Engineer: The target is the VaFE repeat-containing surface-anchored protein from Streptococcus pneumoniae.

Target sequence: AESEKEIDFKEGKEKHKVEHKDKDDKAQTVVVTKEKPTKPSGKLATTVEVDGTKADAQKELELSVATDKVTKTVKDTVVYENLLAGETYKLTGQLMKITADKEEEVATKETTFVADASGNGTTSLEFEDVSLEAGVKYVVYETAESEKEIDFKEGKEKHKVEHKDKDDKAQTVVVRARSTRSSL

Starting minibinder: QEEEEEELERLARMWQALMDLLERNPGDSSIVRRAIRIPERLNRAQRRQRRRREREARRRRRRRQ

Predicted complex (target, then binder):
Amino acid sequence: AESEKEIDFKEGKEKHKVEHKDKDDKAQTVVVTKEKPTKPSGKLATTVEVDGTKADAQKELELSVATDKVTKTVKDTVVYENLLAGETYKLTGQLMKITADKEEEVATKETTFVADASGNGTTSLEFEDVSLEAGVKYVVYETAESEKEIDFKEGKEKHKVEHKDKDDKAQTVVVRARSTRSSL
Amino acid sequence: QEEEEEELERLARMWQALMDLLERNPGDSSIVRRAIRIPERLNRAQRRQRRRREREARRRRRRRQ
């Protein structure tokens, strides 16, 4: 018992007897750095905007054009939840032309962002000066992928979250020819 | 029927209000958590409503021919 008391006094920088605090700091630091995180499920929700008008989740953004096509800038605002706080992500947006039989990528853009300290936040990207055709439906697909591989409990990989839903009205632009009142 | 339409309208208004709030508070977790689920909820509800209308239309055609 008395030898254990002497051990208790071995610590401290020049405080040779209360070195206990130094050992506690190091031991706690080592324990924390050994734990692998669990991969978060992550989620994206988005809305597109043209000329200051946003799509909403109930109706697609509709553009009325007098010609066969129009040049517009399409802004894509991305709300993210449960990403890895402080990690840098690459956000890739794909502007997709959707028809009954196929999906065709007509533009792509990339940007980087640092996930907010909470892992929840917003970011955006813009498809500048894209040609949008009358009678066509466009949807923006999004992928967010961490720049670094993370050593998760599930394995070492980049964290990747996608939002690719051709039926999501908040990320859809429908272009209609303006001429008469209706076009059944 | 009428209650479903009112709920869809309420959700759409909530989405717009939350997106406006996020423009002013881009990192606010409570606003993000509320907003993130709304488009998916609306899309699912709209698909259910569409399927229900289609079934009812088929029933009416069979009764009338």

Analyst: All structures and binding changes here are computed by a model, and none is measured.

Engineer: Is the variant with L8I and I36F likely to gain or lose affinity?

Analyst: Likely to lose a great deal, so the starting design remains the incumbent. The binder's Ile36, in helix 2, lies across target strand residues Lys43 to Ala45 and Val79 to Glu81, while its Leu8, in helix 1, only grazes target Gln58. The variant cannot be placed reliably. Phenylalanine may be too bulky for that strand surface, though the mutations are not tested separately here.

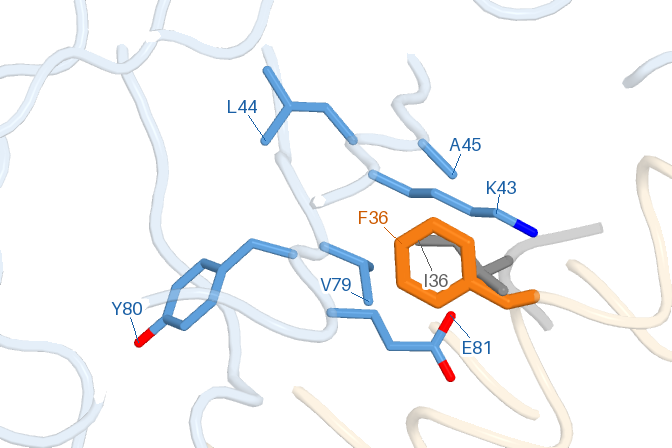
I36F beside target Lys43 to Ala45 and Val79 to Glu81, with the old side chain gray, the new one orange and target residues blue. Dashes in these pictures mark polar contacts in a single prediction; only those that persist from model to model count as bonds in the text.

Engineer: Does L8Y alone raise, lower or preserve binding?

Analyst: It lowers predicted binding, and the incumbent stays. The tyrosine rests against target Gln58 and hydrogen-bonds to the backbone of neighboring Ala57. That is more contact than leucine makes, so the contacts don't explain the loss.

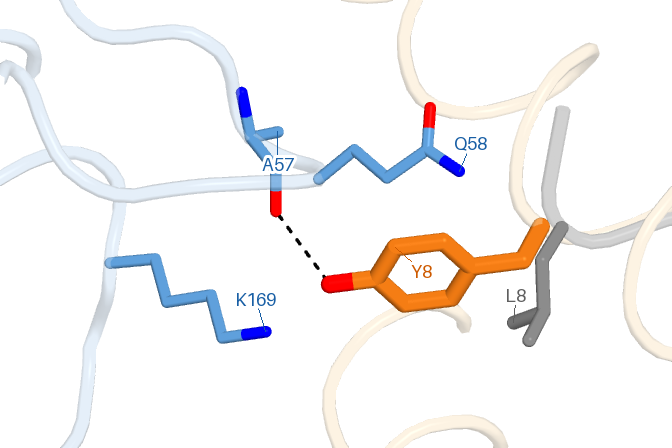
L8Y with target Ala57, Gln58 and Lys169.

Engineer: Any binding benefit from E23V with E40L?

Analyst: None. The pair is a large predicted liability and is dropped. The binder's Glu23, in helix 1, forms a salt bridge with target Lys54, and its Glu40, in helix 2, forms one with target Lys43. Hydrophobic side chains can make neither, which may be why the model finds no dependable binding position.

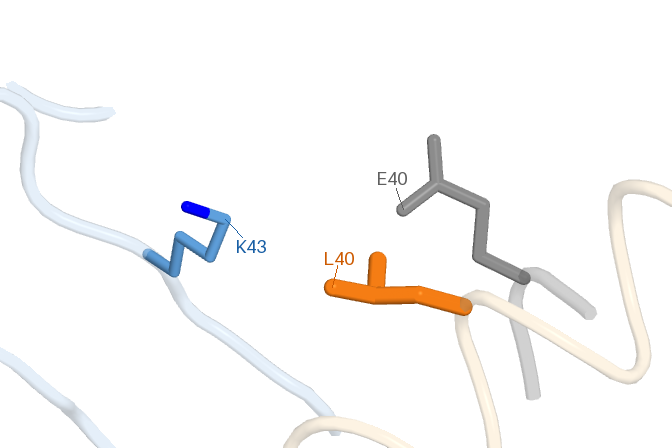
E40L with target Lys43.

Engineer: Would you label V32T with N43S a gain, a loss or neutral?

Analyst: A large predicted loss, with no trustworthy placement, so the incumbent holds. Both sit in helix 2. The binder's Val32 nestles against target Val79, Glu81, Asn120 and Gly121, whereas its Asn43 only skims the target loop around Asp167. Threonine keeps valine's shape but swaps a methyl for a hydroxyl, which could be costly in a packed site. The serine may also contribute.

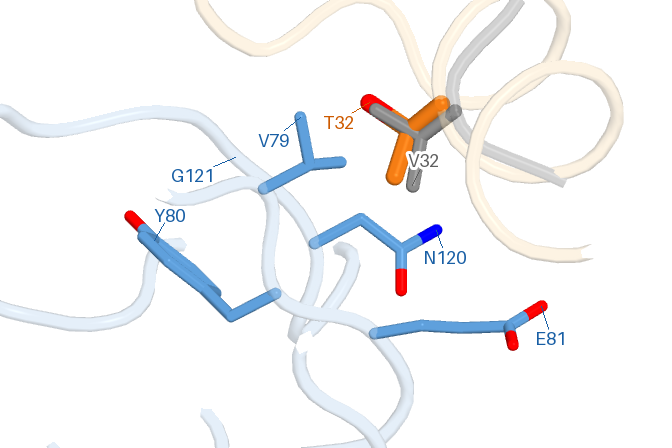
V32T with target Val79, Tyr80, Glu81, Asn120 and Gly121.

Engineer: Does the Q16K variant lose affinity?

Analyst: No, predicted affinity is about the same, and the incumbent stays. The binder's Gln16, in helix 1, leans on target Asp56. Lysine might seem a natural partner for that acid, but it makes no lasting contact. A hydrogen bond from the backbone of binder Pro26 to target Thr122 also disappears, at little apparent cost.

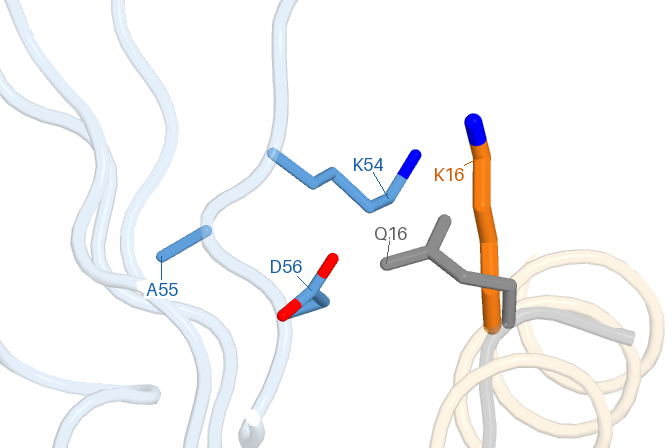
Q16K with target Lys54, Ala55 and Asp56.

Engineer: If we make M19Q and E23D, do we lose affinity?

Analyst: Yes, predicted affinity falls, so neither is kept. In helix 1, binder Met19 makes a hydrophobic contact with target Val79, and binder Glu23 reaches target Lys54. The variant's placement is uncertain. Glutamine may be too polar for the first role, or aspartate too short for the second.

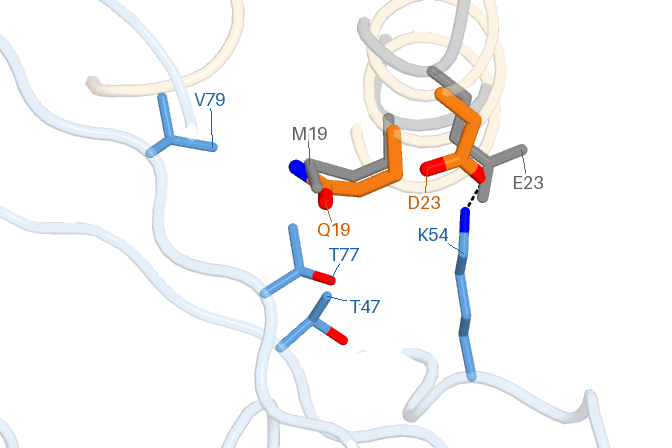
M19Q and E23D with target Thr47, Lys54, Thr77 and Val79.

Engineer: Is Q16M with M19L likely to gain or lose affinity?

Analyst: Likely to gain, and this becomes the incumbent. Binder Met16 keeps the contact with target Asp56 and extends to Lys54, while binder Leu19 sits against target Thr47 in place of Val79. These nonpolar side chains may seat helix 1 better, though the credit can't be divided. The gain comes despite a lost hydrogen bond between binder Pro26 and target Thr122.

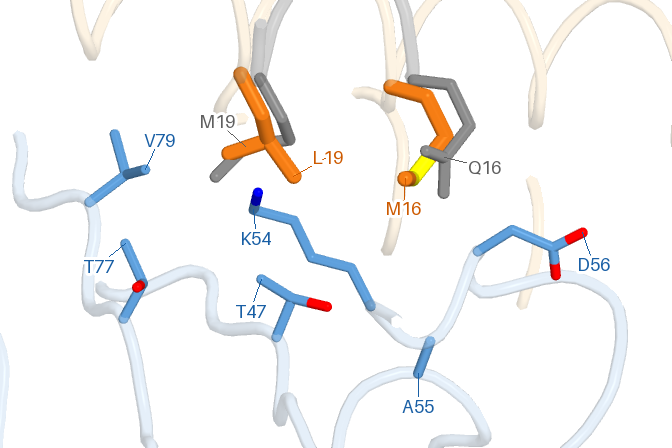
Q16M and M19L with target Thr47, Lys54, Ala55, Asp56, Thr77 and Val79.

Engineer: Do L19F and I36V together raise, lower or preserve binding?

Analyst: They lower it in the prediction and are set aside. Binder Phe19 spreads over target Thr46, Thr47, Thr77 and Val79, but the smaller Val36 gives up target Leu44 and Tyr80. Elsewhere, binder Trp15 picks up target Ala170, and binder Arg33 meets target Glu81. Thinner packing at 36 or an awkward ring at 19 could outweigh those additions.

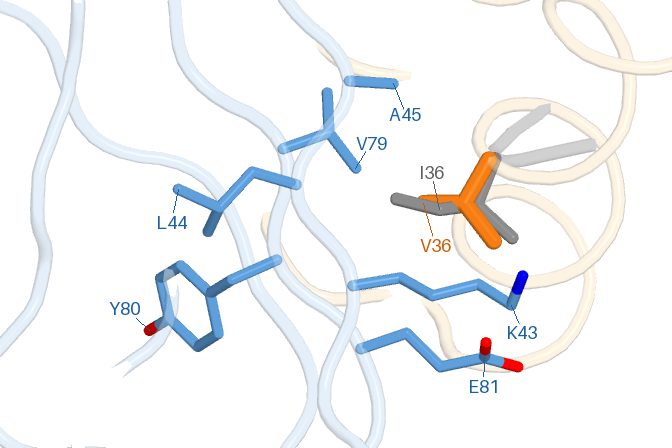
I36V with target Lys43 to Ala45 and Val79 to Glu81.

Engineer: Any binding benefit from L22K with E23Q?

Analyst: None. Predicted binding drops sharply, and the incumbent stands. Late in helix 1, binder Leu22 covers target Val79 and Thr122. Lysine would bring a charge to that uncharged patch, while glutamine at 23 cannot form the salt bridge with target Lys54. Either could explain why the model can't settle on an arrangement.

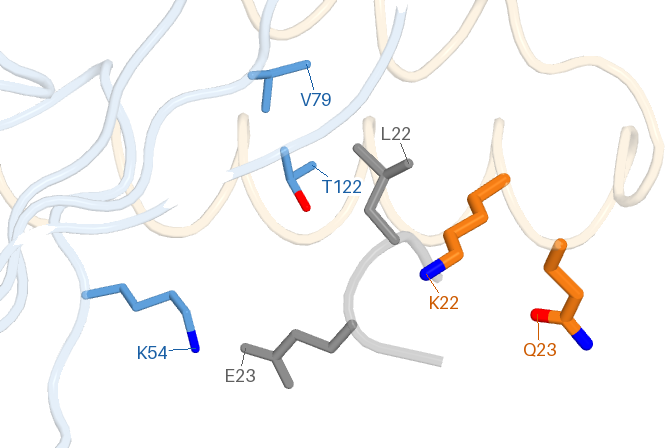
L22K and E23Q, overlaid on the incumbent's pose, with target Lys54, Val79 and Thr122.

Engineer: Is L8I with R50D a gain, a loss or neutral?

Analyst: Neutral by prediction, so the incumbent is unchanged. Binder Ile8 fits more closely against target Gln58, and binder Gln46 adds a hydrogen bond to the backbone of target Ala57. Position 50, in helix 2, has no persistent contact with either charge. Since L8I is tolerated here, I36F looks the likelier cause of the first variant's loss.

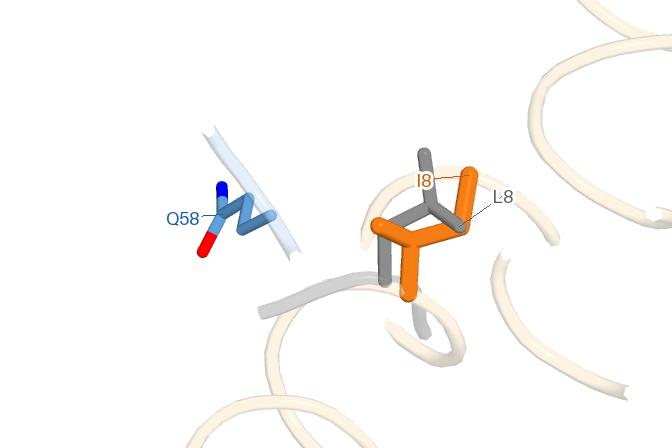
L8I with target Gln58.

Engineer: Does the variant with L8F and L19K lose affinity?

Analyst: Yes, a large loss is predicted, and it is discarded. Binder Leu8 is peripheral, but Leu19 lies against target Thr47, where a lysine's charge might be hard to bury. The variant has no reliable docking position, and the ring at 8 may share the blame, given the tyrosine result.

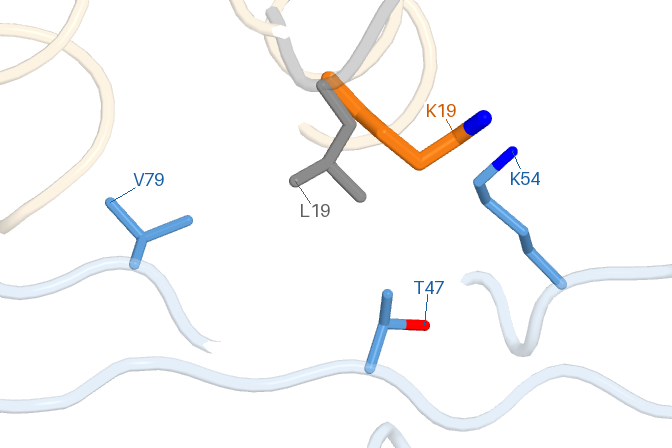
L19K, overlaid on the incumbent's pose, with target Thr47, Lys54 and Val79.

Engineer: If we make E9Q, do we lose affinity?

Analyst: No, affinity is expected to hold, and the incumbent stays. Binder position 9, in helix 1, only brushes target Gln58 as either glutamate or glutamine, so its negative charge seems dispensable.

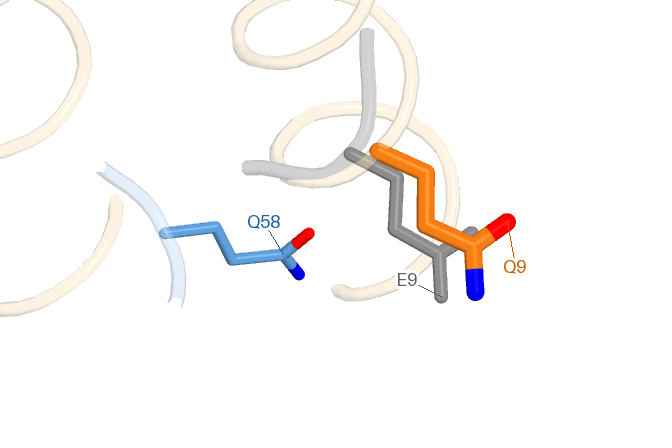
E9Q with target Gln58.

Engineer: Is L8Y with M16K likely to gain or lose affinity?

Analyst: Likely to lose, so neither is carried forward. Neither new side chain stays on the target. Binder Met16's contacts with target Lys54 and Asp56 vanish, as does binder Gln46's hydrogen bond to the backbone of target Gln58. L8Y is unfavorable alone in the starting design, so the lysine's share is unclear.

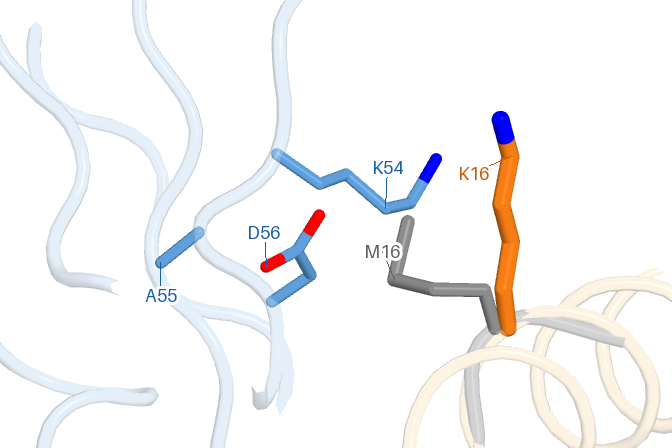
M16K with target Lys54, Ala55 and Asp56.

Engineer: Does Q46N raise, lower or preserve binding?

Analyst: It raises predicted binding and gives a new incumbent. In helix 2, binder Gln46 hydrogen-bonds to the backbone of target Gln58. Asparagine, one carbon shorter, bonds to the backbone of target Ala57 instead and rests against Lys169. Binder Asn43 also closes in on target Asp168. The shorter amide probably lets the helix fit more snugly against these loops.

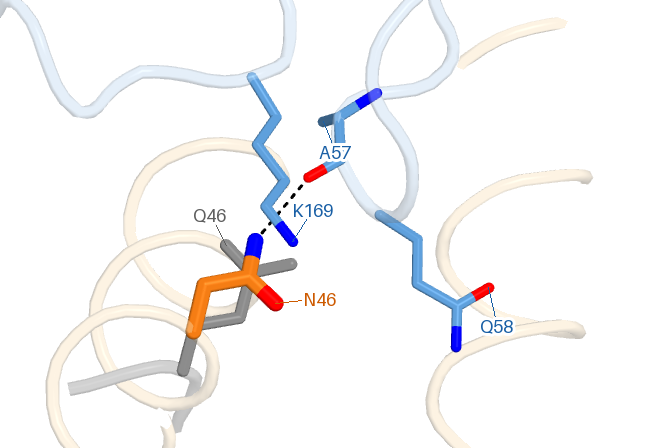
Q46N with target Ala57, Gln58 and Lys169.

Engineer: Any binding benefit from L8R with A12K?

Analyst: No predicted benefit and no harm, so the incumbent remains. Binder Arg8 grazes target Gln58 just as leucine does. A turn further along helix 1, binder Lys12 keeps alanine's contact with target Asp56 and adds Gln58, but forms no salt bridge. This edge seems to accept long, charged side chains without rewarding them.

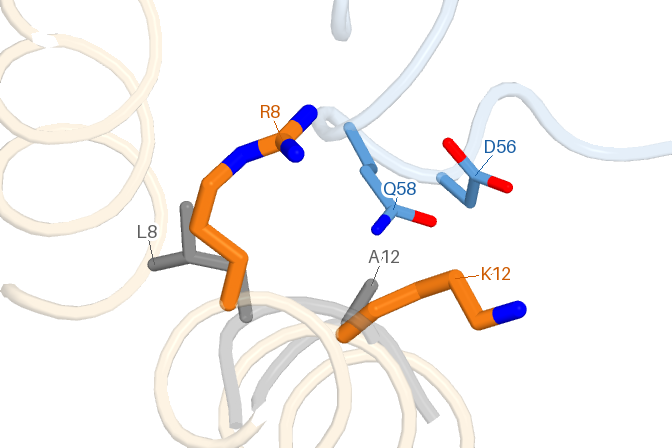
A12K and L8R with target Asp56 and Gln58.

Engineer: How would you label E9R with G27N: gain, loss or neutral?

Analyst: A predicted gain, and both join the incumbent. Binder Arg9 still only brushes target Gln58. In the loop between the helices, binder Asn27 lightly touches the same target stretch as glycine, from Asp116 to Gly121, plus Tyr80 and Thr122. Binder Pro26 regains backbone hydrogen bonds with target Thr122, although binder Glu23 comes near the like-charged target Glu49. A better-seated loop is a plausible reason, but neither mutation is isolated.

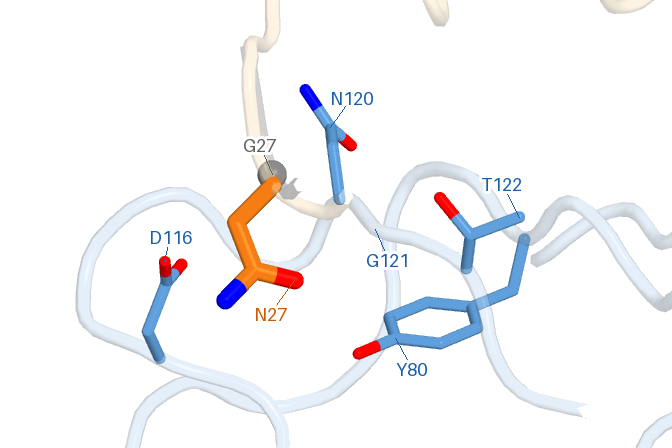
G27N with target Tyr80, Asp116, Asn120, Gly121 and Thr122.

Engineer: Does the variant with P39K and R62G lose affinity?

Analyst: No, it gains predicted affinity and takes over as the incumbent. Binder Lys39 keeps proline's contact with target Ala45 and adds a salt bridge to target Asp168. Removing a proline may also steady helix 2. Position 62, near that helix's end, has no regular target contact before or after, so P39K is the likelier contributor, though it is not tested alone.

The surrounding contacts shift too. Binder Glu40 now presses against target Lys43, and binder Arg50 against target Asp167. Binder Trp15, Ile36 and Arg37 lose packing with target Asp56, Tyr80 and Lys43, respectively.

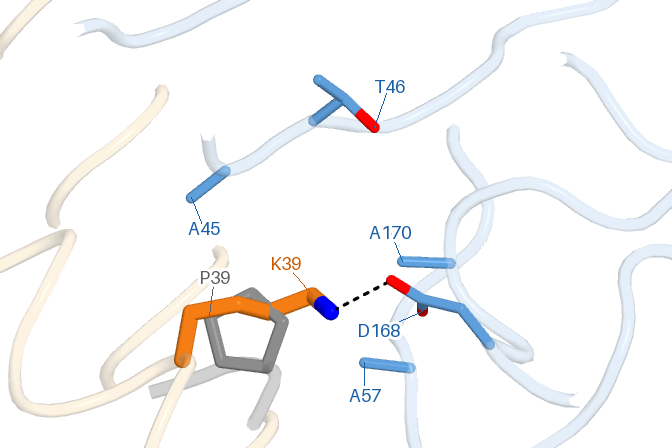
P39K with target Ala45, Thr46, Ala57, Asp168 and Ala170.

Engineer: Which design is best overall?

Analyst: This last incumbent, carrying E9R, Q16M, M19L, G27N, P39K, Q46N and R62G. Its interface is modelled with confidence, and it is predicted to bind far better than the starting design.

Final sequence: QEEEEEELRRLARMWMALLDLLERNPNDSSIVRRAIRIKERLNRANRRQRRRREREARRRRGRRQ

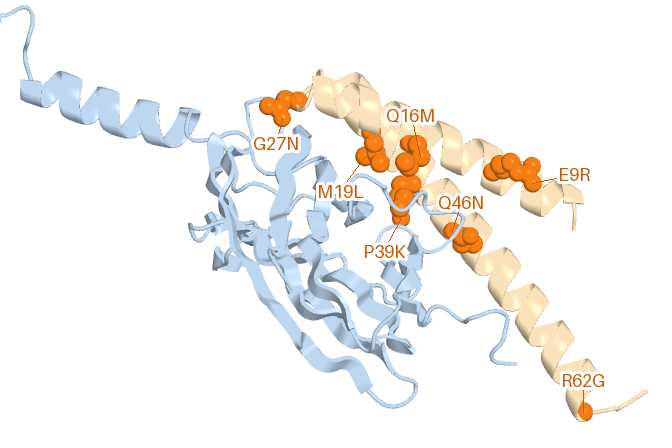
The whole final complex, with the target pale blue, the binder pale orange and side chains that differ from the start as orange spheres.

Engineer: What does this target want from a binder?

Analyst: The predictions favor a hydrophobic face over the target's strands. Binder Trp15 and Leu19 cover target Ala45 to Thr47, while binder Leu22, Val32 and Ile36 gather around target Val79. Binder Met16 extends that face to target Lys54 and Asp56.

Around it, they favor well-placed polar groups. Binder Glu23 and Glu40 pair with target Lys54 and Lys43, and binder Arg37 and Lys39 pair with target Glu81 and Asp168. A short amide at binder position 46 reaches the backbone of target Ala57. At the turn between the helices, binder Pro26's backbone bonds to target Thr122, and binder Ser29 to target Ser118 and Asn120.

They disfavor variants with polar or charged residues at binder positions 19, 22 or 32, a larger or smaller side chain at 36, or replacements for the glutamates at 23 and 40. Those warnings come from paired mutations, so individual blame is uncertain. Aromatic rings at binder position 8 also fare poorly, although that edge of helix 1 otherwise tolerates change. Extra contacts alone are not enough to improve predicted binding.